# Shaping an antibody against an abortive phage infection protein

An arginine projects from a strand of the target, a bacterial abortive phage infection protein, offering both a positive charge and a long side chain to lie against. The binder is an antibody Fv, made of VH and VL chains.

Target sequence: MNEEKMINEVLDKLKNGEISEYYVSKDKFLSFRSVLVKRPDFKHFRGIAQRGGDVIYRYLETPRS

Starting design: VH: QVQLVQSGAEVKKPGSSVKVSCKASGGTLSKSIISWVRQAPGQGLEWMGWIVVRIGTTNYAQKFQGRVIITADESSNTAYMELNSLKSEDTAVYYCAKYVRLPLPDDEDSYVNVMDIWGQGTMVTVSS VL: DIVLTQTPLSLPVSLGDQASISCRSSQSLSPPGRISNLHWYLQKPGQSPKLLIYKVSNRASGVPDRFSGSGSGTDFTLKISRVEAEDLGVYFCSQDSVNPPITFGAGTKLELK

Co-folded model of the target and the binder:
Amino acid sequence: MNEEKMINEVLDKLKNGEISEYYVSKDKFLSFRSVLVKRPDFKHFRGIAQRGGDVIYRYLETPRS
Amino acid sequence: QVQLVQSGAEVKKPGSSVKVSCKASGGTLSKSIISWVRQAPGQGLEWMGWIVVRIGTTNYAQKFQGRVIITADESSNTAYMELNSLKSEDTAVYYCAKYVRLPLPDDEDSYVNVMDIWGQGTMVTVSS
Amino acid sequence: DIVLTQTPLSLPVSLGDQASISCRSSQSLSPPGRISNLHWYLQKPGQSPKLLIYKVSNRASGVPDRFSGSGSGTDFTLKISRVEAEDLGVYFCSQDSVNPPITFGAGTKLELK
């Protein structure tokens, strides 16, 4: 499974409620974000910055404006 | 408030199949995740699998992979669990449970998805 | 699979006692890649499980404030400050931190001495 396919599967799981949040380490953040911003629903995902540069993603019913 | 009502108790012979229904009232299943959890007499809770109703995607516990089929019918607002090739050790109460989005106190826009609404349970007895 | 170990399996009490139930996970539920989606359920005799505490410490609607949850990492605790008769039954912890399977502890039976 390529990295892009794996990242989209995680984002789909967040969207569908299968997982409540997903942790992305800082060294994987740029590759993760590059896939996320290509999605039509990318504004539904909220990144919560952590100390040290890691990010936790959650799915919002109401997209970010 | 959403309520889950399950089909009645069943007595089955080894090698047969059972299909348990779980009908929602007071709300829709269409945006829900429905889990099936069983409890053998005097035992704890055992997760069997779930269905993401909106897209029909299922996930089954390894123990039940190949024997369990979980489906949902949005038009009847009903989820189903079918267990095939029944054995005596499948004697249990079978529960459906709906995931509900519950608020997190530190962020009103965030939620956690948790099994909050349970059906009344369906006793399935497998005996020769 | 993440194994949840509950102690004790049976907890005899008198009404008005404080009760404490432990749930220990085989893997940390707090660090990156694992979130603390640890929940507590009460199953009264002849009834379905009912949610008490979700995500470690949040009381479900209608749950009295004598119930509290705490913990992190691998160690989680449910406390009842003053046991009442309606609190008797079997308590289960559960986790759904990353991916299925969802797992439950074996249960702790809270019962009268």

Every structure and outcome here is computed rather than measured, reflecting how favorable each variant's modelled interface looks. Numbering is sequential along each chain. Each round modifies the current lead, the best design so far.

## CDR-H2 and CDR-H3

In the starting design, VH Ile55 grazes target Asn16, VH Asp107 forms a salt bridge with target Arg46, and VL Asn99 brushes target Lys13. What follows from VH Ile55Val/Asp107Asn with VL Asn99Ala?

Predicted binding is about the same, and the starting design stays. Val55 still grazes the target, while the other two new residues make no lasting contact. The salt bridge appears dispensable in this setting.

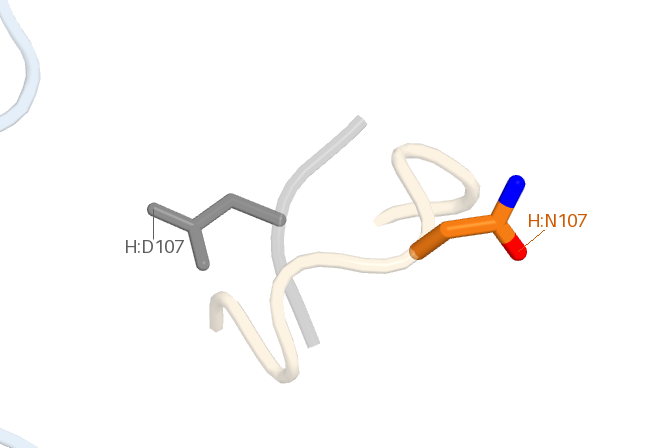
VH Asp107Asn, with the earlier binder overlaid on the variant's pose, has no target residue near enough to draw; close-ups show old side chains gray, new ones orange and target residues blue. Each close-up shows one of several predicted models, with close polar atoms joined by dashes; a bond that most other predictions lack is treated as absent in the text.

What if VH Ile55Thr alone puts a polar group at that light contact with target Asn16?

The change is predicted to be harmless, but it is not kept. The variant's pose is uncertain, though the result suggests that isoleucine contributes little here.

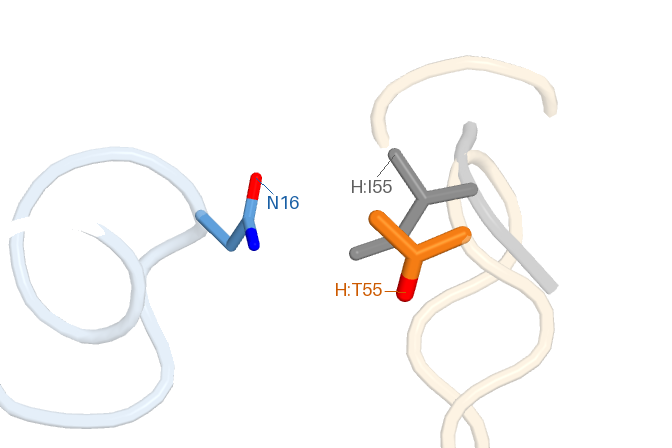
VH Ile55Thr beside target Asn16.

How does VH Ile55Lys/Tyr99Asn/Pro103Leu with VL Asp96Ala fare, when Ile55's brush with target Asn16 is the only regular contact among them?

This variant is expected to be a weaker binder and is dropped. It cannot be placed reliably on the target. Altered loop shape could be responsible, but no single change can be blamed.

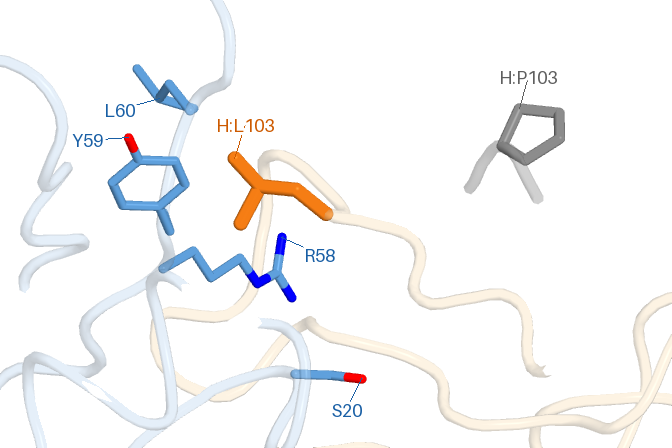
VH Pro103Leu, overlaid on the earlier pose, with target Ser20, Arg58, Tyr59 and Leu60.

In CDR-H3, VH Tyr99 has no stable target contact and VH Asp109 just reaches target Leu60. What does VH Tyr99Asn/Asp109Glu do?

Predicted binding is stronger, and both changes enter the current lead. Asn99 lightly meets target Gly17, Glu109 forms a salt bridge with target Arg46, and VL Lys55 gains one with target Glu21. Either glutamate's longer reach or removal of a bulky ring at the loop's base might help; this round cannot separate them.

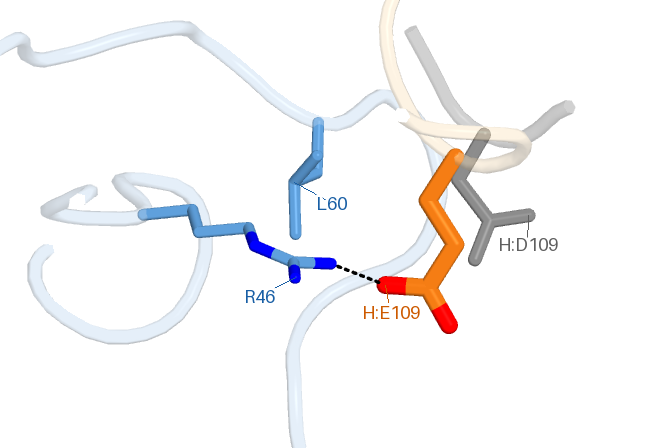
VH Asp109Glu with target Arg46 and Leu60.

## The target's loops and the strand bearing Arg58

VH Ile33 rests against target Gly17 and Glu18, while VH Arg101 lies against target Glu61 and pairs with its charge. What is the effect of VH Ile33Thr/Arg101Gln?

The pair is predicted to be very harmful and is discarded. No dependable pose emerges. Giving up nonpolar packing and a salt bridge together is a plausible cause, with the share of each unknown.

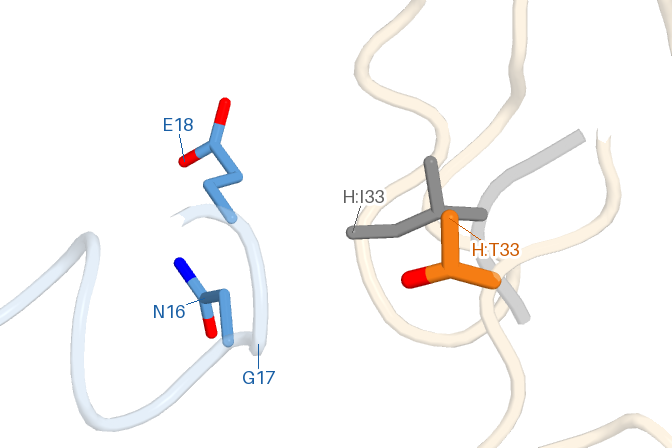
VH Ile33Thr with target Asn16, Gly17 and Glu18.

VH Ser110 sits against target Arg58. How does the larger, nonpolar side chain of VH Ser110Ile compare?

Predicted binding is weaker, so serine stays. The new contacts are uncertain, but a branched side chain may fit poorly where a small polar one lay beside the arginine.

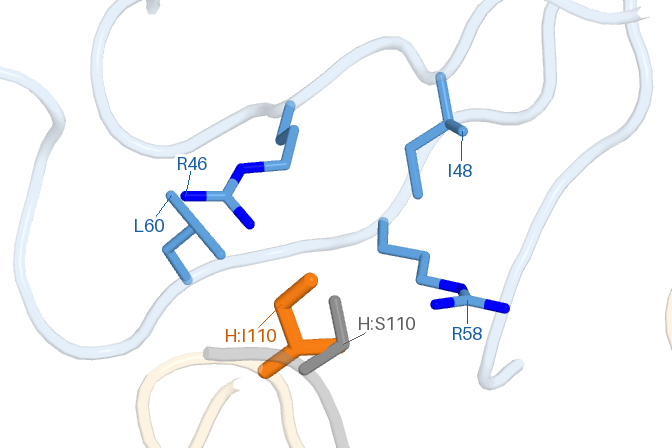
VH Ser110Ile with target Arg46, Ile48, Arg58 and Leu60.

VH Leu104 also leans on target Arg58. What happens with VH Leu104Phe?

The variant is expected to be a stronger binder and becomes the current lead. Phe104 covers target Ser20 and Glu21 as well as Arg58. Flat aromatic rings suit arginine, and the broader packing probably outweighs the loss of VH Asp107's salt bridge to target Arg58 and VH Val112's contact with target Ser20.

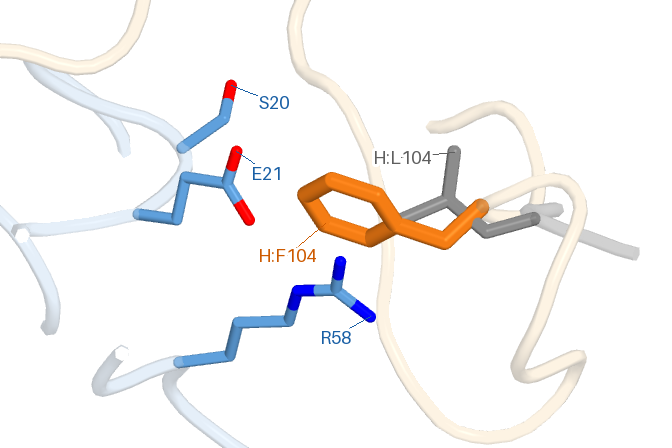
VH Leu104Phe with target Ser20, Glu21 and Arg58.

VH Ile55 skims target Asn16 and VH Ser110 meets target Arg58, while VL Pro32 and Gly33 have no consistent contact in the current lead. What comes of VH Ile55Val/Ser110Gln with VL Pro32Ser/Gly33Glu?

The combination is predicted to be harmful and is set aside. Val55 keeps its light contact, Gln110 lies against target Arg58 and Leu60, and Ser32 brushes target Tyr23. VH Val112 regains target Ser20. However, VL Glu33 approaches the like-charged target Glu21, and VH Glu109 loses its bridge to target Arg46. Either could explain the decline.

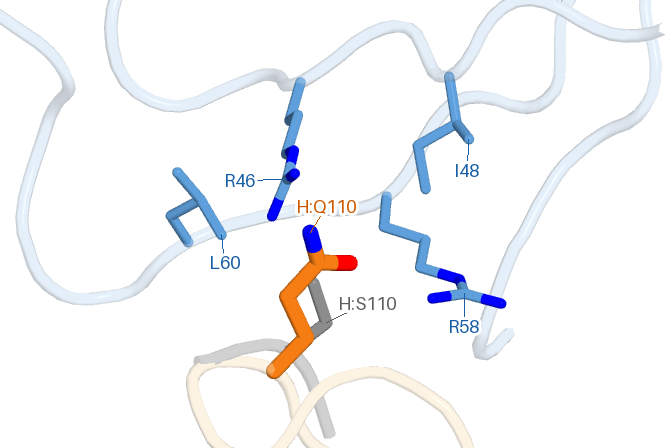
VH Ser110Gln with target Arg46, Ile48, Arg58 and Leu60.

VH Val52 contacts target Asn16 and Glu18, and VH Arg54 hydrogen-bonds to that asparagine. VH Phe104 covers target Ser20, Glu21 and Arg58, while VH Asn113 touches target Gly17 and bonds through its own backbone to target Ser20. Where does VH Val52Thr/Arg54Gly/Phe104Val/Asn113Pro leave the design?

Predicted binding is far weaker, with no trustworthy pose, and nothing is kept. Valine lacks the ring's breadth and proline has no backbone NH to donate. Both are reasonable suspects, although neither is isolated.

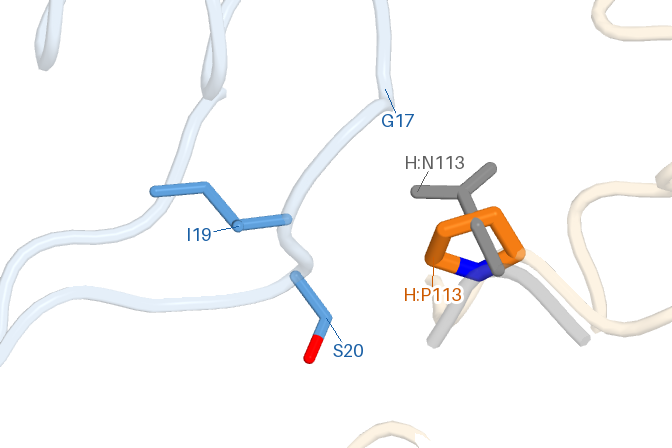
VH Asn113Pro with target Gly17, Ile19 and Ser20.

VH Glu109 pairs with target Arg46. What does shortening it again, through VH Glu109Asp, do?

The reversal is predicted to be harmless, though the current lead retains glutamate. Aspartate makes the same salt bridge, so either acid seems to serve. This hints that VH Tyr99Asn mattered more in their earlier joint gain, although the background has since changed.

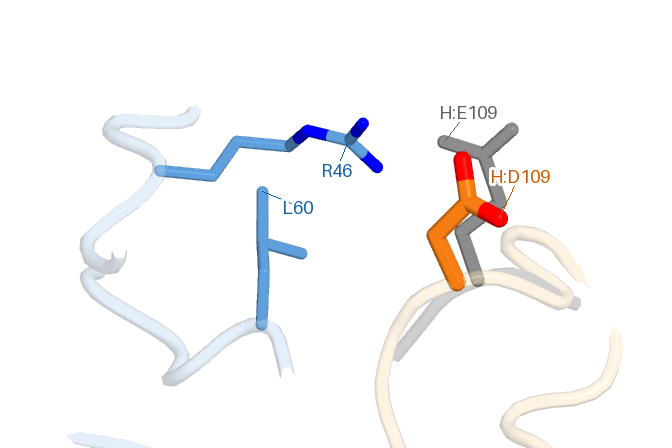
VH Glu109Asp with target Arg46 and Leu60.

VH Phe104 spans target Ser20, Glu21 and Arg58, and VH Tyr111 grazes the same serine. How does VH Phe104Asp/Tyr111Asn turn out?

It is expected to be a much weaker binder and is rejected. Its placement is unresolved. Aspartate might seem a partner for target Arg58, but it removes the ring and may bring negative charge near target Glu21. The second change may also contribute.

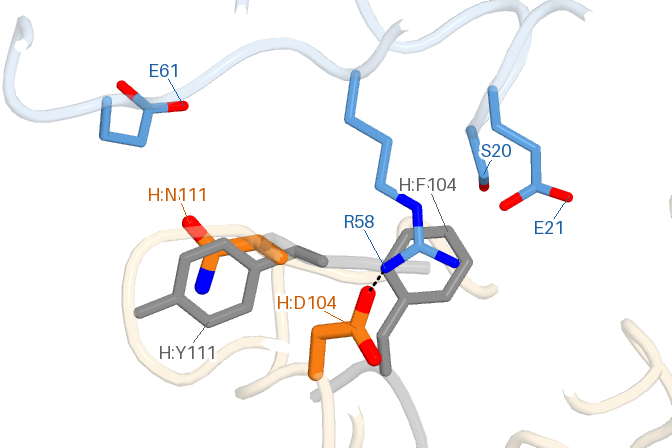
VH Phe104Asp/Tyr111Asn with target Ser20, Glu21, Arg58 and Glu61.

What about VH Ser110Lys, which replaces the serine lying against target Arg58?

This is predicted to be very harmful, and serine again remains. No pose is reliable, but a long, positive side chain would probably add repulsion to crowding near target Arg46 and Arg58. Every larger residue tried here has come with weaker predicted binding.

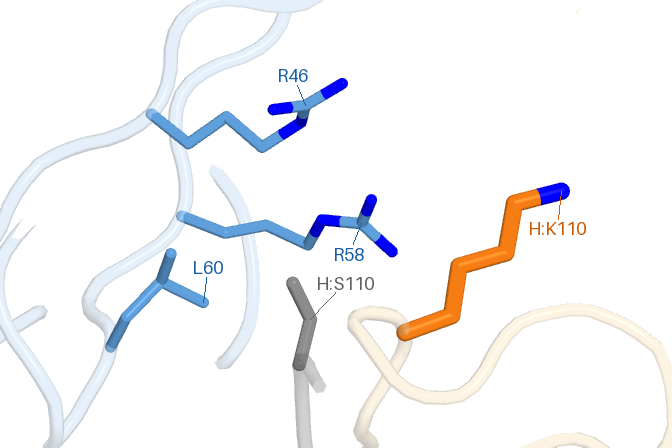
VH Ser110Lys with target Arg46, Arg58 and Leu60.

## CDR-L1 and the surrounding loops

VL Gly33 makes no sustained contact with the target. What results from VL Gly33Tyr?

The change is predicted to be helpful and joins the current lead. Tyr33 has no sustained contact either, but VH Asp107 regains its salt bridge to target Arg58, and VL Asn99 hydrogen-bonds to target Lys13. The benefit may be indirect, perhaps through a shift in how the loops sit.

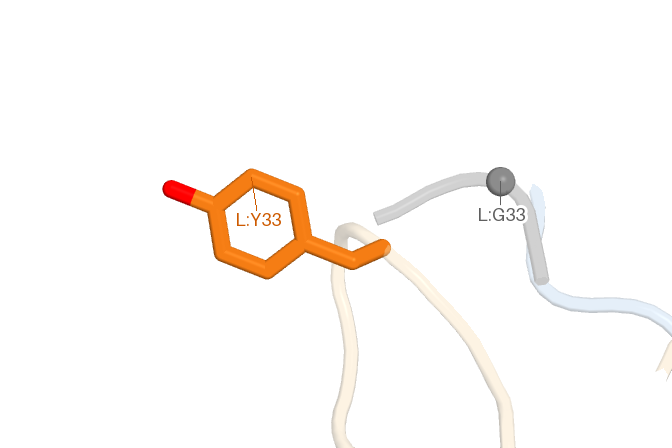
VL Gly33Tyr, with the earlier binder overlaid on the variant's pose.

Nearby, VL Ser30 also lacks a regular target partner. How does VL Ser30Leu fare?

Predicted binding hardly moves, and the change is left behind. Leucine finds no partner. VH Asp107's bridge to target Arg58 disappears, suggesting that this pairing is not decisive alone.

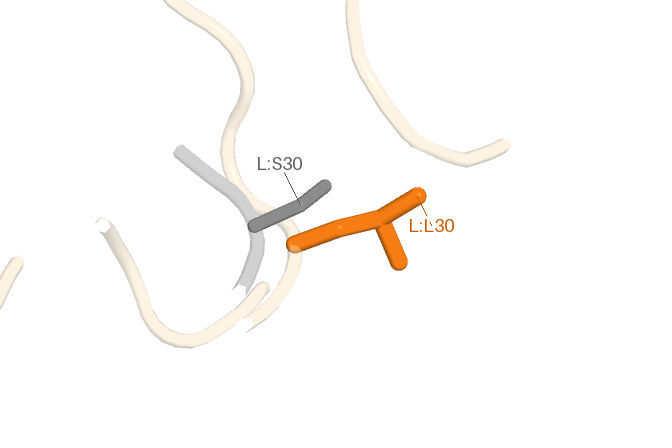
VL Ser30Leu, with no target residue near enough to draw.

VL Arg34 has no steady hold on the target. What happens when VL Arg34Ser removes its charge?

The change is predicted to be harmless and is not adopted in this round. Serine stays unengaged too, and VL Asn99 loses its hydrogen bond to target Lys13 at no apparent cost.

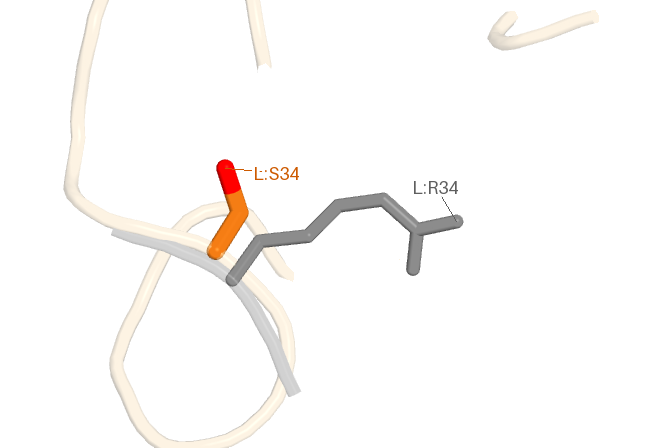
VL Arg34Ser, with no target residue in drawing range.

VH Arg54 hydrogen-bonds to target Asn16, VH Tyr111 brushes target Ser20, and VL Arg34 and Asp96 have no lasting contacts. What does VH Arg54Pro/Tyr111Gly with VL Arg34Ser/Asp96Ile produce?

This design is expected to be a stronger binder, and all four changes carry forward. Pro54 gives up the hydrogen bond and Ser34 remains unengaged. Gly111 skims target Ser20 and Tyr59, and Ile96 just reaches target Glu18. These faint contacts do not explain the gain, though proline and glycine could alter loop shape.

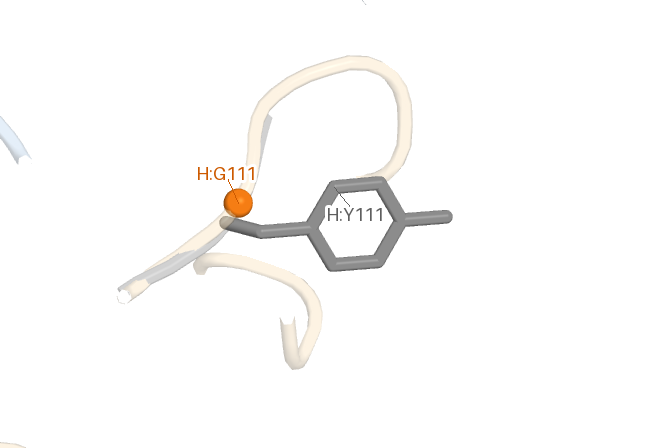
VH Tyr111Gly, with no target residue close enough to show.

VH Thr57 and Glu108 lack stable contacts, whereas VL Ile35 rests on target Glu21 and Ile56. What follows from VH Thr57Ser/Glu108Pro with VL Ile35Arg?

Predicted binding is stronger, making this the current lead. Ser57 and Pro108 remain unengaged, and Arg35 only grazes target Glu21 despite their opposite charges. VL Tyr33, however, now lies against target Tyr23 and Gln50 and hydrogen-bonds to target Asp54, while VL Pro31 leaves target Tyr23. Reseating CDR-L1 likely helps, but which change causes it is unknown.

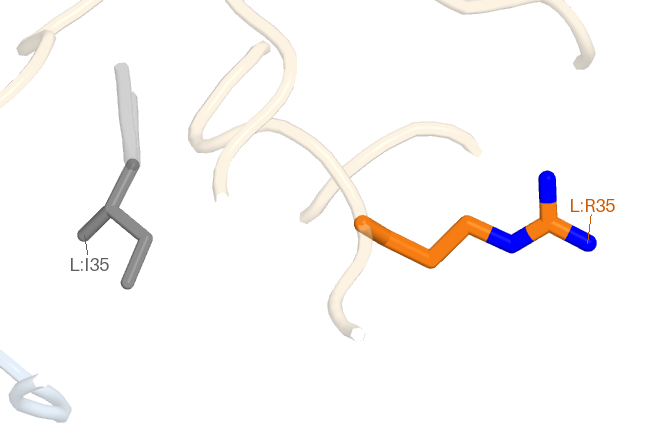
VL Ile35Arg, with the earlier binder overlaid on the variant's pose.

VH Asn99 brushes target Gly17, and VL Asn99 brushes target Lys13. VH Asp107 forms salt bridges with target Arg46 and Arg58, while VL Tyr33 contacts target Tyr23, Gln50 and Ile56 and bonds to target Asp54. What is the effect of VH Asn99His/Asp107Pro with VL Tyr33Trp/Asn99Asp?

Predicted binding is far weaker, and the current lead stands. Neither residue 99 holds a contact. Pro107 meets target Arg46 and Ile48 without a charge to offer, and Trp33 keeps only target Tyr23 and Ile56. VH Phe104 also loses target Glu21, VH Asp106 its bridge to target Arg58, and VH Asn113 its bond to the backbone of target Ile19. The decline probably reflects these combined losses.

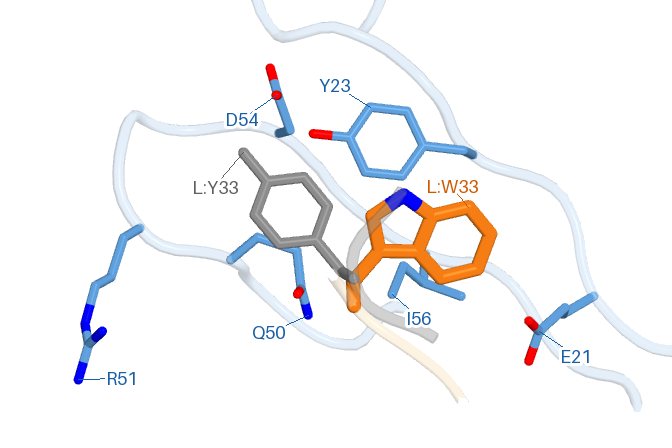
VL Tyr33Trp with target Glu21, Tyr23, Gln50, Arg51, Asp54 and Ile56.

## The whole interface

The best design carries VH Arg54Pro/Thr57Ser/Tyr99Asn/Leu104Phe/Glu108Pro/Asp109Glu/Tyr111Gly and VL Gly33Tyr/Arg34Ser/Ile35Arg/Asp96Ile. It is expected to be a far stronger binder than the start, and its interface is modelled with confidence.

Final design: VH: QVQLVQSGAEVKKPGSSVKVSCKASGGTLSKSIISWVRQAPGQGLEWMGWIVVPIGSTNYAQKFQGRVIITADESSNTAYMELNSLKSEDTAVYYCAKNVRLPFPDDPESGVNVMDIWGQGTMVTVSS VL: DIVLTQTPLSLPVSLGDQASISCRSSQSLSPPYSRSNLHWYLQKPGQSPKLLIYKVSNRASGVPDRFSGSGSGTDFTLKISRVEAEDLGVYFCSQISVNPPITFGAGTKLELK

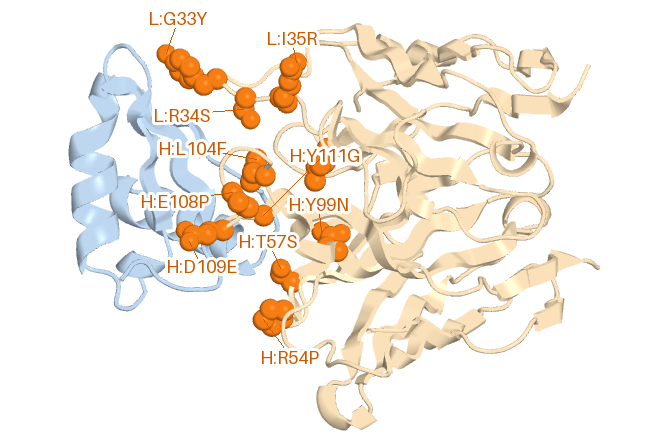
The final complex, with the target pale blue, the binder pale orange and side chains that differ from the start as orange spheres.

The predictions favor a CDR-H3 that meets target Arg58 with an aromatic ring at VH 104 and a small serine at VH 110. Acids at VH 106, 107 and 109 complement the patch formed by target Arg46 and Arg58, although individual bridges can be expendable. VH Arg101 pairs with target Glu61 and bonds to the backbone of target Leu14 and Lys15.

Along the target loop from Asn16 to Ser20, the favored design uses nonpolar packing from VH Ile33, Trp50 and Val52, with hydrogen bonds from VH Asn113. These roles rest on modelled contacts and, at most, grouped changes. VL Tyr33 supplies a ring for target Tyr23 and a hydrogen bond for target Asp54, while VL Ser34 and Lys55 give target Glu21 polar and positive partners.

The predictions argue against bulk or positive charge at VH 110. Less directly, they disfavor an acid at VL 33, loss of the ring at VH 104, and removal of several central contacts at once.